# Shaping a nanobody against a fungal Bet v I-like protein

The target is a Bet v I/Major latex protein domain-containing protein from Sordariomycetes, and its sequence here may cover just one domain. The site is a patch where strands, loops and a helical face meet.

Target sequence: MARTLVHKEVQSLHHQVQKVWSIISKFEAVHTWAPSVSKCIVEGEGVGAVRTVTESGITFQERLQVLEPESHTIGYRILDPTPFPMTGFHGTIHLEQNGVDETIVTWTADAESIDQQGLAIISPVMSEFIKKSISGLEETLSKS

Starting nanobody (VHH, 112 residues): EVQLVESGGGLVQAGGSLRLSCVASGITFLSPAMAWYRQPPGNERDWVATIYREDLFYADSVKGRFTVSRDNAKNTLYLQMNSLEPEDTATYYCWDGEDRIWGQGTLVTVSS

Predicted structure:
Amino acid sequence: MARTLVHKEVQSLHHQVQKVWSIISKFEAVHTWAPSVSKCIVEGEGVGAVRTVTESGITFQERLQVLEPESHTIGYRILDPTPFPMTGFHGTIHLEQNGVDETIVTWTADAESIDQQGLAIISPVMSEFIKKSISGLEETLSKS
Amino acid sequence: EVQLVESGGGLVQAGGSLRLSCVASGITFLSPAMAWYRQPPGNERDWVATIYREDLFYADSVKGRFTVSRDNAKNTLYLQMNSLEPEDTATYYCWDGEDRIWGQGTLVTVSS
Repeated sequence: MARTLVHKEVQSLHHQVQKVWSIISKFEAVHTWAPSVSKCIVEGEGVGAVRTVTESGITFQERLQVLEPESHTIGYRILDPTPFPMTGFHGTIHLEQNGVDETIVTWTADAESIDQQGLAIISPVMSEFIKKSISGLEETLSKS
Repeated sequence: EVQLVESGGGLVQAGGSLRLSCVASGITFLSPAMAWYRQPPGNERDWVATIYREDLFYADSVKGRFTVSRDNAKNTLYLQMNSLEPEDTATYYCWDGEDRIWGQGTLVTVSS
């Protein structure tokens, strides 16, 4: 089944890929760099771990699905129930080195099922969250 | 501790109306995302409607007939159900999207 794209963000960070990866690969620590995440509690380690994250007053459970250090890719699935008319929501962050001190971040959000009403409401929410989170990531990298 | 208590369920004839209430206690105000679900007899729990801040969205099966709303001063979520059909028969549950908790449910029975 083809998945429905919710939002795709591509941005450049002025840091080497290994520095960026050292932050985002820590599944349990998303609240330390994503400013709209106020709480994160994780159970388990590695693929299959579940984090309970509170983002802008909504709490999601997310399972780590992909953790590939060689391709600098981390992927997570939002578990049901959610307060939105969607199923099978996935987020994937992929990093590529671009030049000496630049990383291209591609953050993709997609779903197995989401109707037109849900997409119209959720796409802008995800866009804002992802953009703020990438900005928070840049800020966190600058402090280290 | 946050608790959700639904009320307003009952027996109603097809074509009738009911208003369900969900009162939240143990919090200062309702979470930004509150939802209604329902579980028909012998079936899984299905999503019905959500109020997310100022946005409202509904399952196709209830659109135009049901309205979700909230009164933050009373910490109460509402579901106005009009033009009820026998297929709307279910236990209706309130869900808090921040604390990830359910109410106990209120039974709605729609007779033909």

Residues are numbered sequentially along each chain, with no antibody numbering scheme. On the target, the site comprises a turn and strand from T54 to Q61, a proline-rich loop from D80 to P85, and a helical surface bearing Q117, I121 and V125, with D115 nearby.

Every structure and every effect on binding here is a model's prediction, and none is measured. All mutations are in the nanobody. Each mutant is built on and compared with the baseline, the best design up to that point.

## CDR2 and CDR3 across the site

Q: In CDR2, Y52 rests against the target's I58 and F84. What does Y52H do?

A: The mutant is expected to be a weaker binder. Histidine keeps I58 and hydrogen-bonds to the backbone of target S56, but loses F84. The binder's D55 also leaves target I121, and its F57 leaves P85. A smaller, more polar ring probably covers this hydrophobic patch less well.

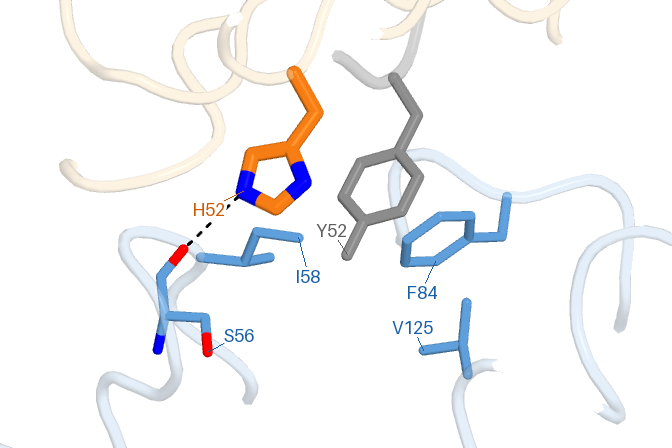
Y52H near target S56, I58, F84 and V125, with the old side chain gray, the new one orange and the target's residues blue. Throughout, dashed lines are the polar contacts of just the one model drawn; a bond that most other predictions lack is treated as absent in the text.

Q: F57 in CDR2 touches target F84, P85 and I121. R100 in CDR3 lies along target T59 and Q61 and hydrogen-bonds to the backbone of T59 and P81. How does F57Y+R100S fare?

A: The modelled interface deteriorates sharply, and the nanobody can no longer be placed reliably. Serine lacks arginine's reach, while tyrosine brings a hydroxyl to a nonpolar surface. Either could be responsible.

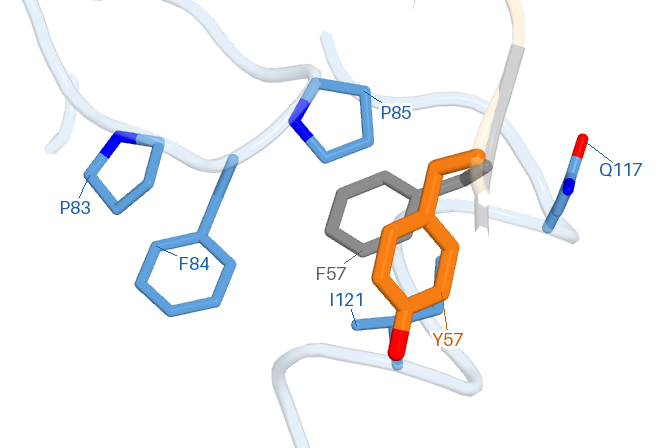
F57Y beside target P83, F84, P85, Q117 and I121.

Q: What about R100G alone, at the residue that links the target's T59 and Q61 to P81?

A: It is computed to be highly unfavorable, again with no trustworthy pose. Removing this side chain is enough to unsettle the prediction, which suggests that arginine anchors the nanobody between strand and loop.

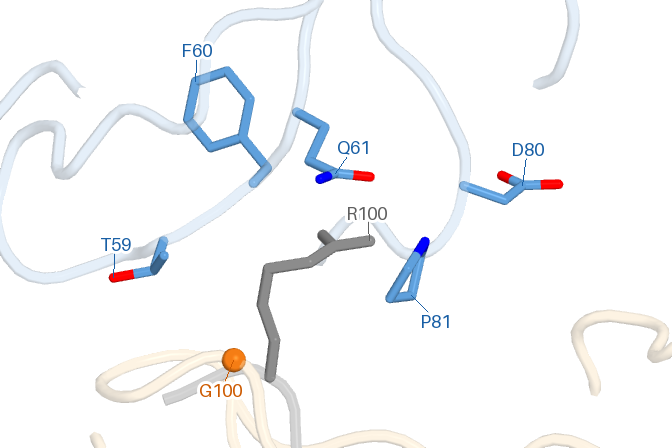
R100G near target T59, F60, Q61, D80 and P81.

## CDR1 at the turn, CDR2 at the helix

Q: In CDR1, F29 has no consistent contact with the target, and P32 sits against target G57. What follows from F29S+P32V?

A: The modelled interface improves, and this mutant becomes the baseline. S29 stays clear of the target, while V32 touches both G57 and I58. A branched nonpolar side chain plausibly suits that isoleucine, though neither mutation is tested alone.

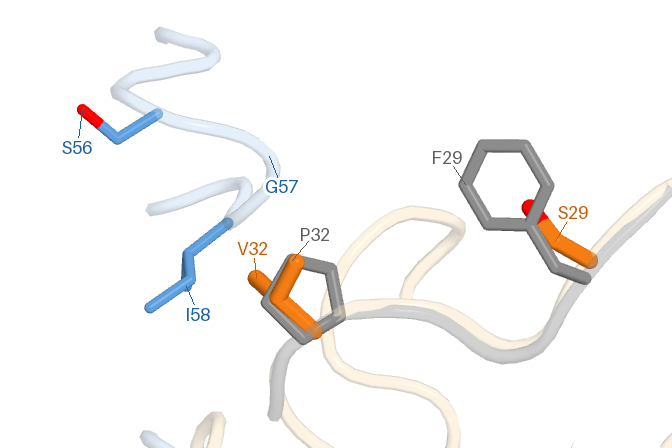
P32V and F29S, shown with target S56, G57 and I58.

Q: In this baseline, L56 of CDR2 makes no lasting contact, and F57 meets target P85, I121 and I122. How does L56T+F57M compare?

A: It is expected to be a stronger binder, and both mutations are carried forward. T56 only grazes target Q117. M57 fits among F84, P85, Q117 and I121, and the backbone of the binder's Y58 gains a hydrogen bond to Q117. Flexible methionine may help CDR2 settle between loop and helix, but the gain belongs to the pair.

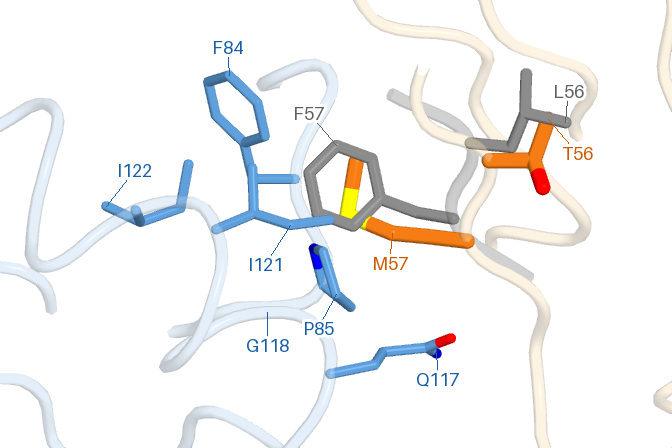
F57M and L56T near target F84, P85, Q117, I121 and I122.

Q: D55 in CDR2 leans on target I121, and M57 spans F84, P85, Q117 and I121. What is the effect of D55N+M57F?

A: The modelled interface is about as good as before, so the baseline stays. N55 keeps I121, and F57 keeps all but F84. The backbone bond to Q117 shifts from the binder's Y58 to T56, and R100 replaces the binder's W102 against target P81. Neither the charge at 55 nor methionine at 57 seems essential.

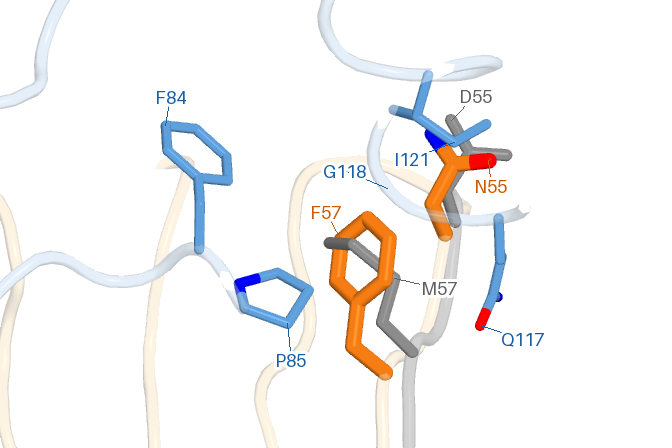
M57F and D55N beside target F84, P85, Q117 and I121.

## The strand edge and the neighboring hydrophobic patch

Q: E98 in CDR3 lies against target G57, and its backbone hydrogen-bonds to T59. What happens with E98D?

A: The mutation is computed to be unfavorable. Aspartate retains these contacts and even adds a hydrogen bond to T59, so the contacts do not explain the result.

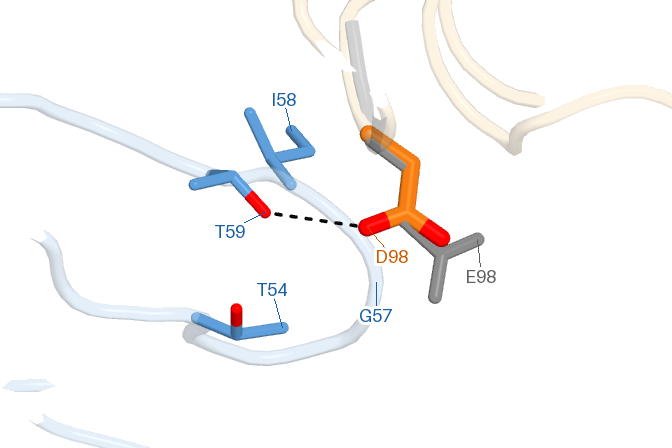
E98D near target T54, G57, I58 and T59.

Q: The backbone of Y58 in CDR2 bonds to target Q117, and G97 in CDR3 pairs backbone to backbone with target T59. What does Y58D+G97L do?

A: This mutant is expected to be a far weaker binder. It adopts a different pose, with D58 just brushing target P81 and L97 skimming P83, P85 and I121. Both backbone bonds are gone. Leucine may be too bulky beside the strand, although the new charge at 58 could also contribute.

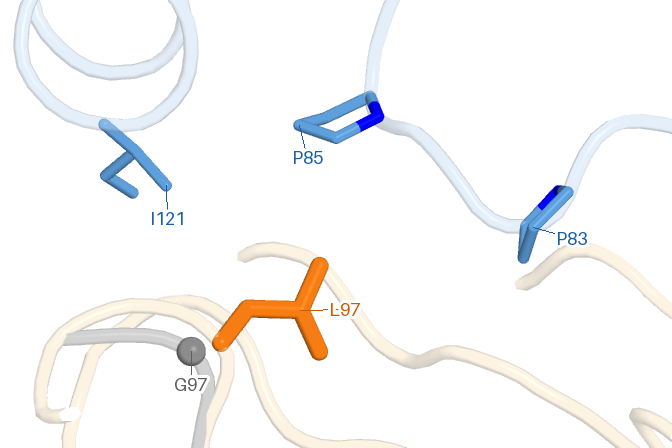
G97L near target P83, P85 and I121, with the old binder laid onto the new pose.

Q: With D55 on target I121 and M57 among F84, P85, Q117 and I121, how does D55I+M57L fare?

A: It is computed to be roughly neutral and is not kept. I55 still touches I121, while L57 retains only P85 and Q117. Both positions appear to have some latitude, though opposing effects could be cancelling.

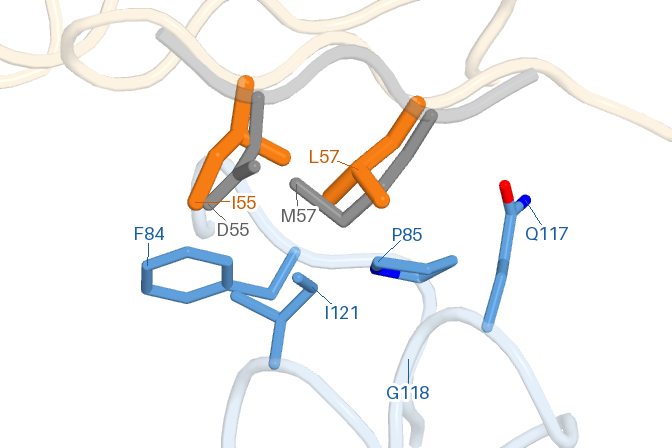
M57L and D55I near target F84, P85, Q117 and I121.

Q: Y52 now contacts target I58, F84, I121 and V125, and D55 contacts I121. What comes of Y52W+D55V?

A: The modelled interface deteriorates. V55 keeps I121. W52 holds I58, F84 and V125 and bonds to the backbone of target S56, but loses I121. The larger ring may sit less comfortably, though this mutant cannot separate the two mutations.

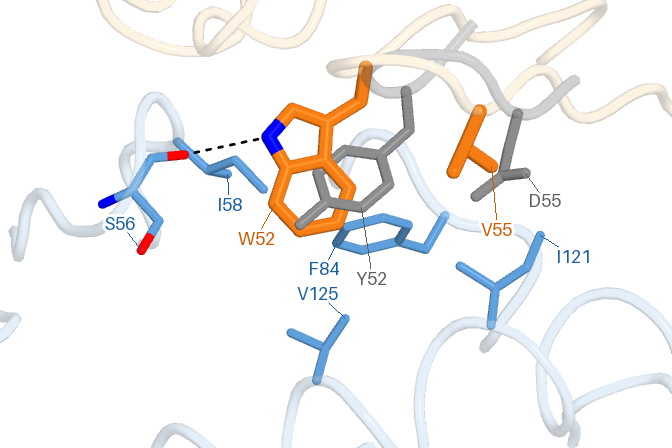
Y52W and D55V with target S56, I58, F84, I121 and V125.

Q: Y58 bonds to target Q117 through its backbone, while R100 lies along T59 and Q61 and bonds to the backbone of T59 and P81. How does Y58F+R100V compare?

A: The pair is computed to be strongly unfavorable. F58 preserves the bond to Q117, whereas V100 merely touches T59. Valine cannot supply arginine's hydrogen bonds, so in light of R100G it is the likelier cause.

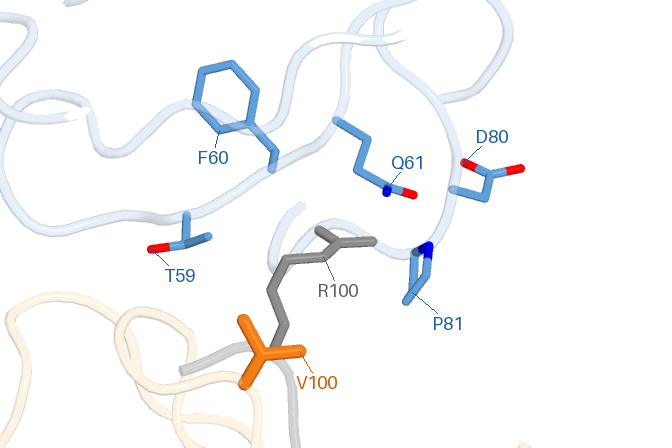
R100V near target T59, F60, Q61, D80 and P81.

## Around the proline-rich loop

Q: A33 in CDR1 nestles against target I58 and P83. What is the effect of A33S?

A: The mutant is expected to be a much weaker binder. Serine keeps P83 but loses I58. The binder's W95 also parts from target T82 and P83, and Y52 from I121. A hydroxyl is probably costly in this tight, nonpolar spot, and it seems to disturb the surrounding fit.

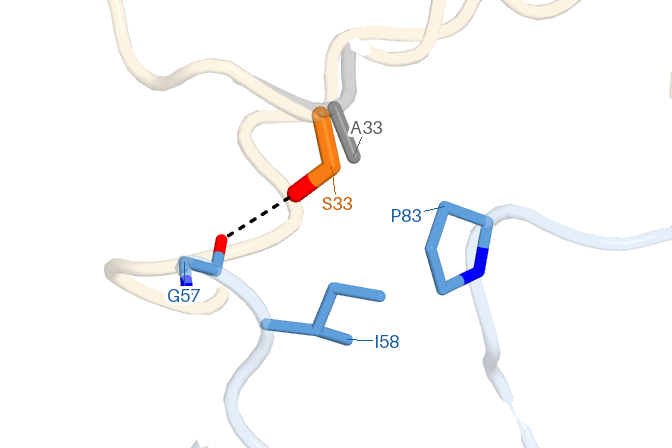
A33S beside target G57, I58 and P83.

Q: T50 in CDR2 rests on target P83 and hydrogen-bonds to its backbone, and D55 touches I121. What does T50N+D55T do?

A: The modelled interface deteriorates severely, leaving no dependable pose. Since position 55 changes harmlessly in some other mutants, suspicion falls on T50N, though it is not isolated. Asparagine may fail to reproduce threonine's compact pairing of a hydroxyl and a methyl.

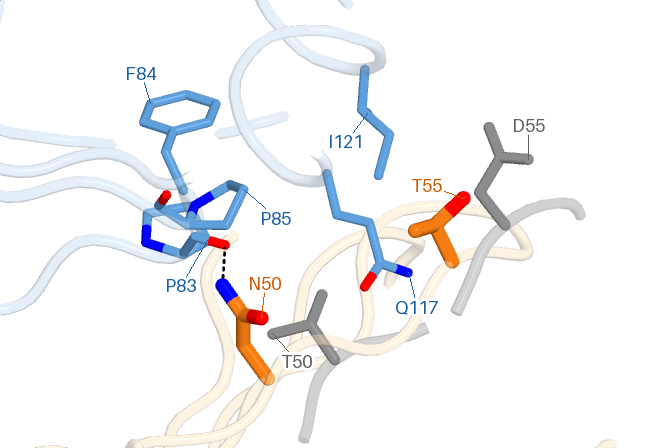
T50N and D55T near target P83, F84, P85, Q117 and I121.

Q: What does Y52W do by itself, where tyrosine meets target I58, F84, I121 and V125?

A: It is computed to be unfavorable. Tryptophan touches the same residues, so the contacts offer no explanation. Extra ring surface apparently brings no advantage here.

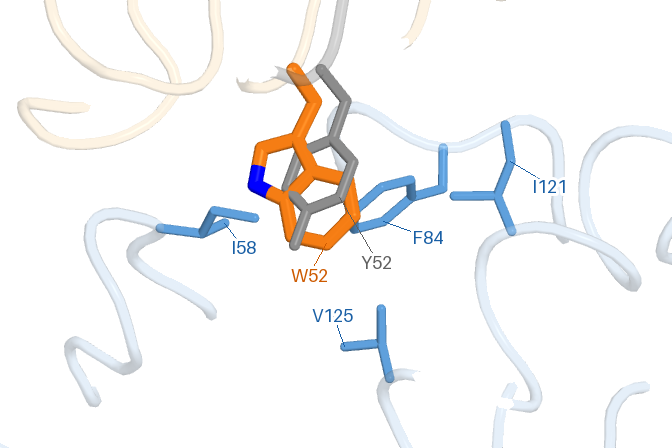
Y52W among target I58, F84, I121 and V125.

Q: M57 lies against target F84, P85, Q117 and I121, and G97 pairs with the backbone of T59. What follows from M57Y+G97Q?

A: A far weaker binder is expected, and no convincing placement emerges. Glutamine may crowd the strand pairing, or tyrosine's hydroxyl may suit its surroundings poorly. As with the earlier tyrosine at 57, the accompanying mutation leaves the cause open.

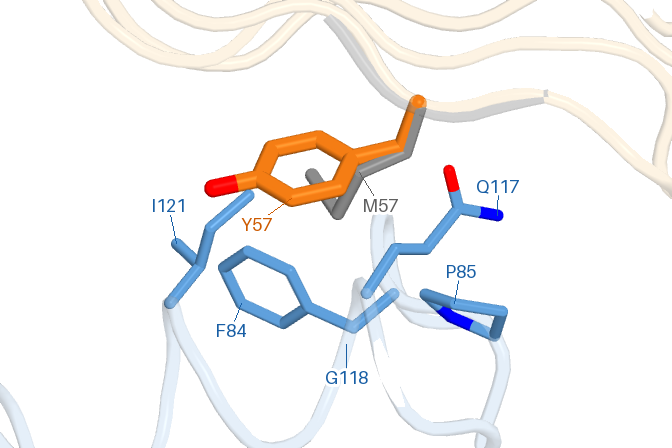
M57Y near target F84, P85, Q117 and I121, with the mutant laid onto the earlier design's pose.

Q: How does Y52E fare, in place of the ring that contacts target I58, F84, I121 and V125?

A: It is computed to be highly unfavorable, and the pose becomes uncertain. Glutamate probably pays heavily for bringing a charge to a hydrophobic patch while giving up the ring that covers it.

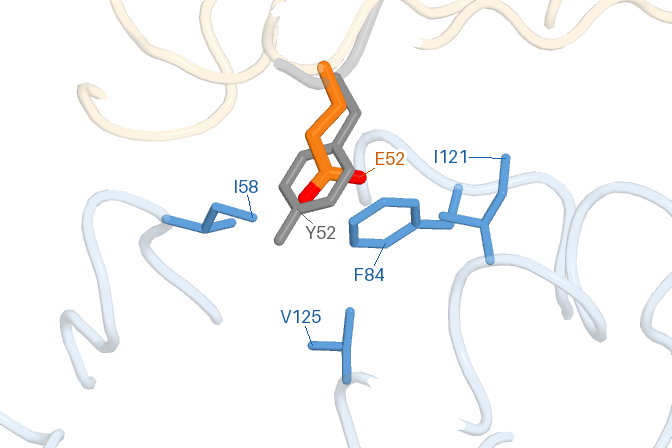
Y52E near target I58, F84, I121 and V125, with the mutant laid onto the earlier design's pose.

## CDR3 between strand and loop

Q: G97 meets the target only through its backbone bond with T59. What happens with G97A?

A: The modelled interface improves, making this the new baseline. Alanine keeps the bond and adds contact with target P83, although the binder's W102 loses touch with P81. The methyl probably fills a small gap that the larger leucine and glutamine may overfill.

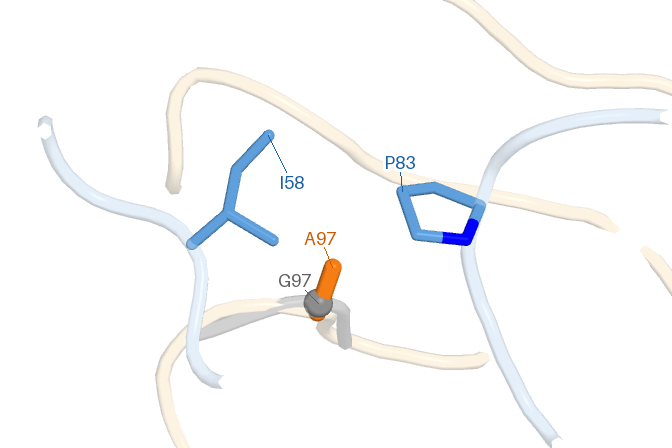
G97A beside target I58 and P83.

Q: R100 still runs along target T59 and Q61 and bonds to the backbone of T59 and P81. What is the effect of R100Y?

A: The mutant is expected to be a much weaker binder. Tyrosine touches T59, Q61 and P81 and hydrogen-bonds to Q61, but arginine's bonds to the target backbone vanish. The binder's W102 regains P81, while V32 loses G57. Bulk apparently cannot replace a guanidinium group donating to backbone carbonyls.

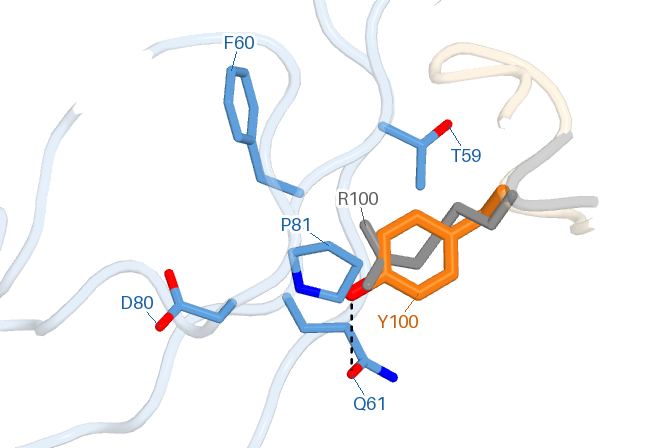
R100Y near target T59, F60, Q61, D80 and P81.

## The complex as a whole

The best design carries F29S+P32V+L56T+F57M+G97A. It is expected to be a far stronger binder than the starting nanobody, and its interface is predicted with confidence.

Final sequence: EVQLVESGGGLVQAGGSLRLSCVASGITSLSVAMAWYRQPPGNERDWVATIYREDTMYADSVKGRFTVSRDNAKNTLYLQMNSLEPEDTATYYCWDAEDRIWGQGTLVTVSS

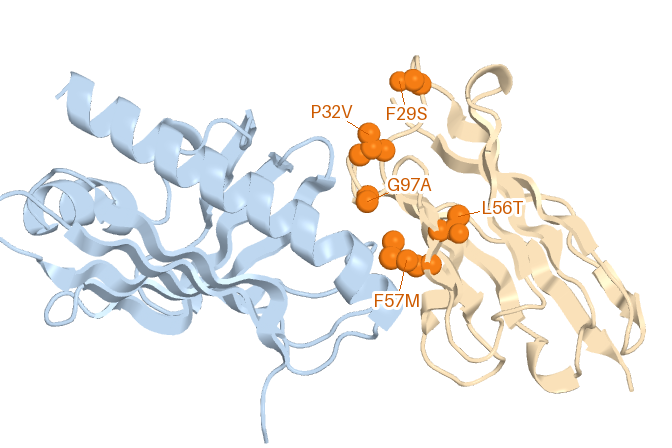
The whole final complex, with the target pale blue, the binder pale orange and the side chains that differ from the start as orange spheres.

## What this target wants

Along the target's strand, the predictions favor backbone hydrogen bonds from binder positions 97 and 98 to T59, with alanine at 97 and glutamate over aspartate at 98. They strongly favor arginine at 100, bridging to the backbone of T59 and P81. Every mutant that replaces it fares far worse.

Around target I58 and P83, they favor a close, largely nonpolar fit from the binder's A33, T50 and A97, with V32 at the adjacent turn. The binder's Y37, W47 and W95, never mutated, also hold the proline-rich loop.

Toward the helix, they favor tyrosine at 52 over histidine, tryptophan or glutamate. Position 57 suits a hydrophobic side chain: methionine is retained, and phenylalanine and leucine do about as well in the pairs tried. Position 55 appears permissive. The binder's D60 remains near the like-charged target D115, a possible repulsion that is untested.

The predictions argue against losing R100, adding a hydroxyl at 33 or placing a charge at 52. On the less certain evidence of paired mutations, they also discourage large side chains at 97, asparagine at 50 and tyrosine at 57.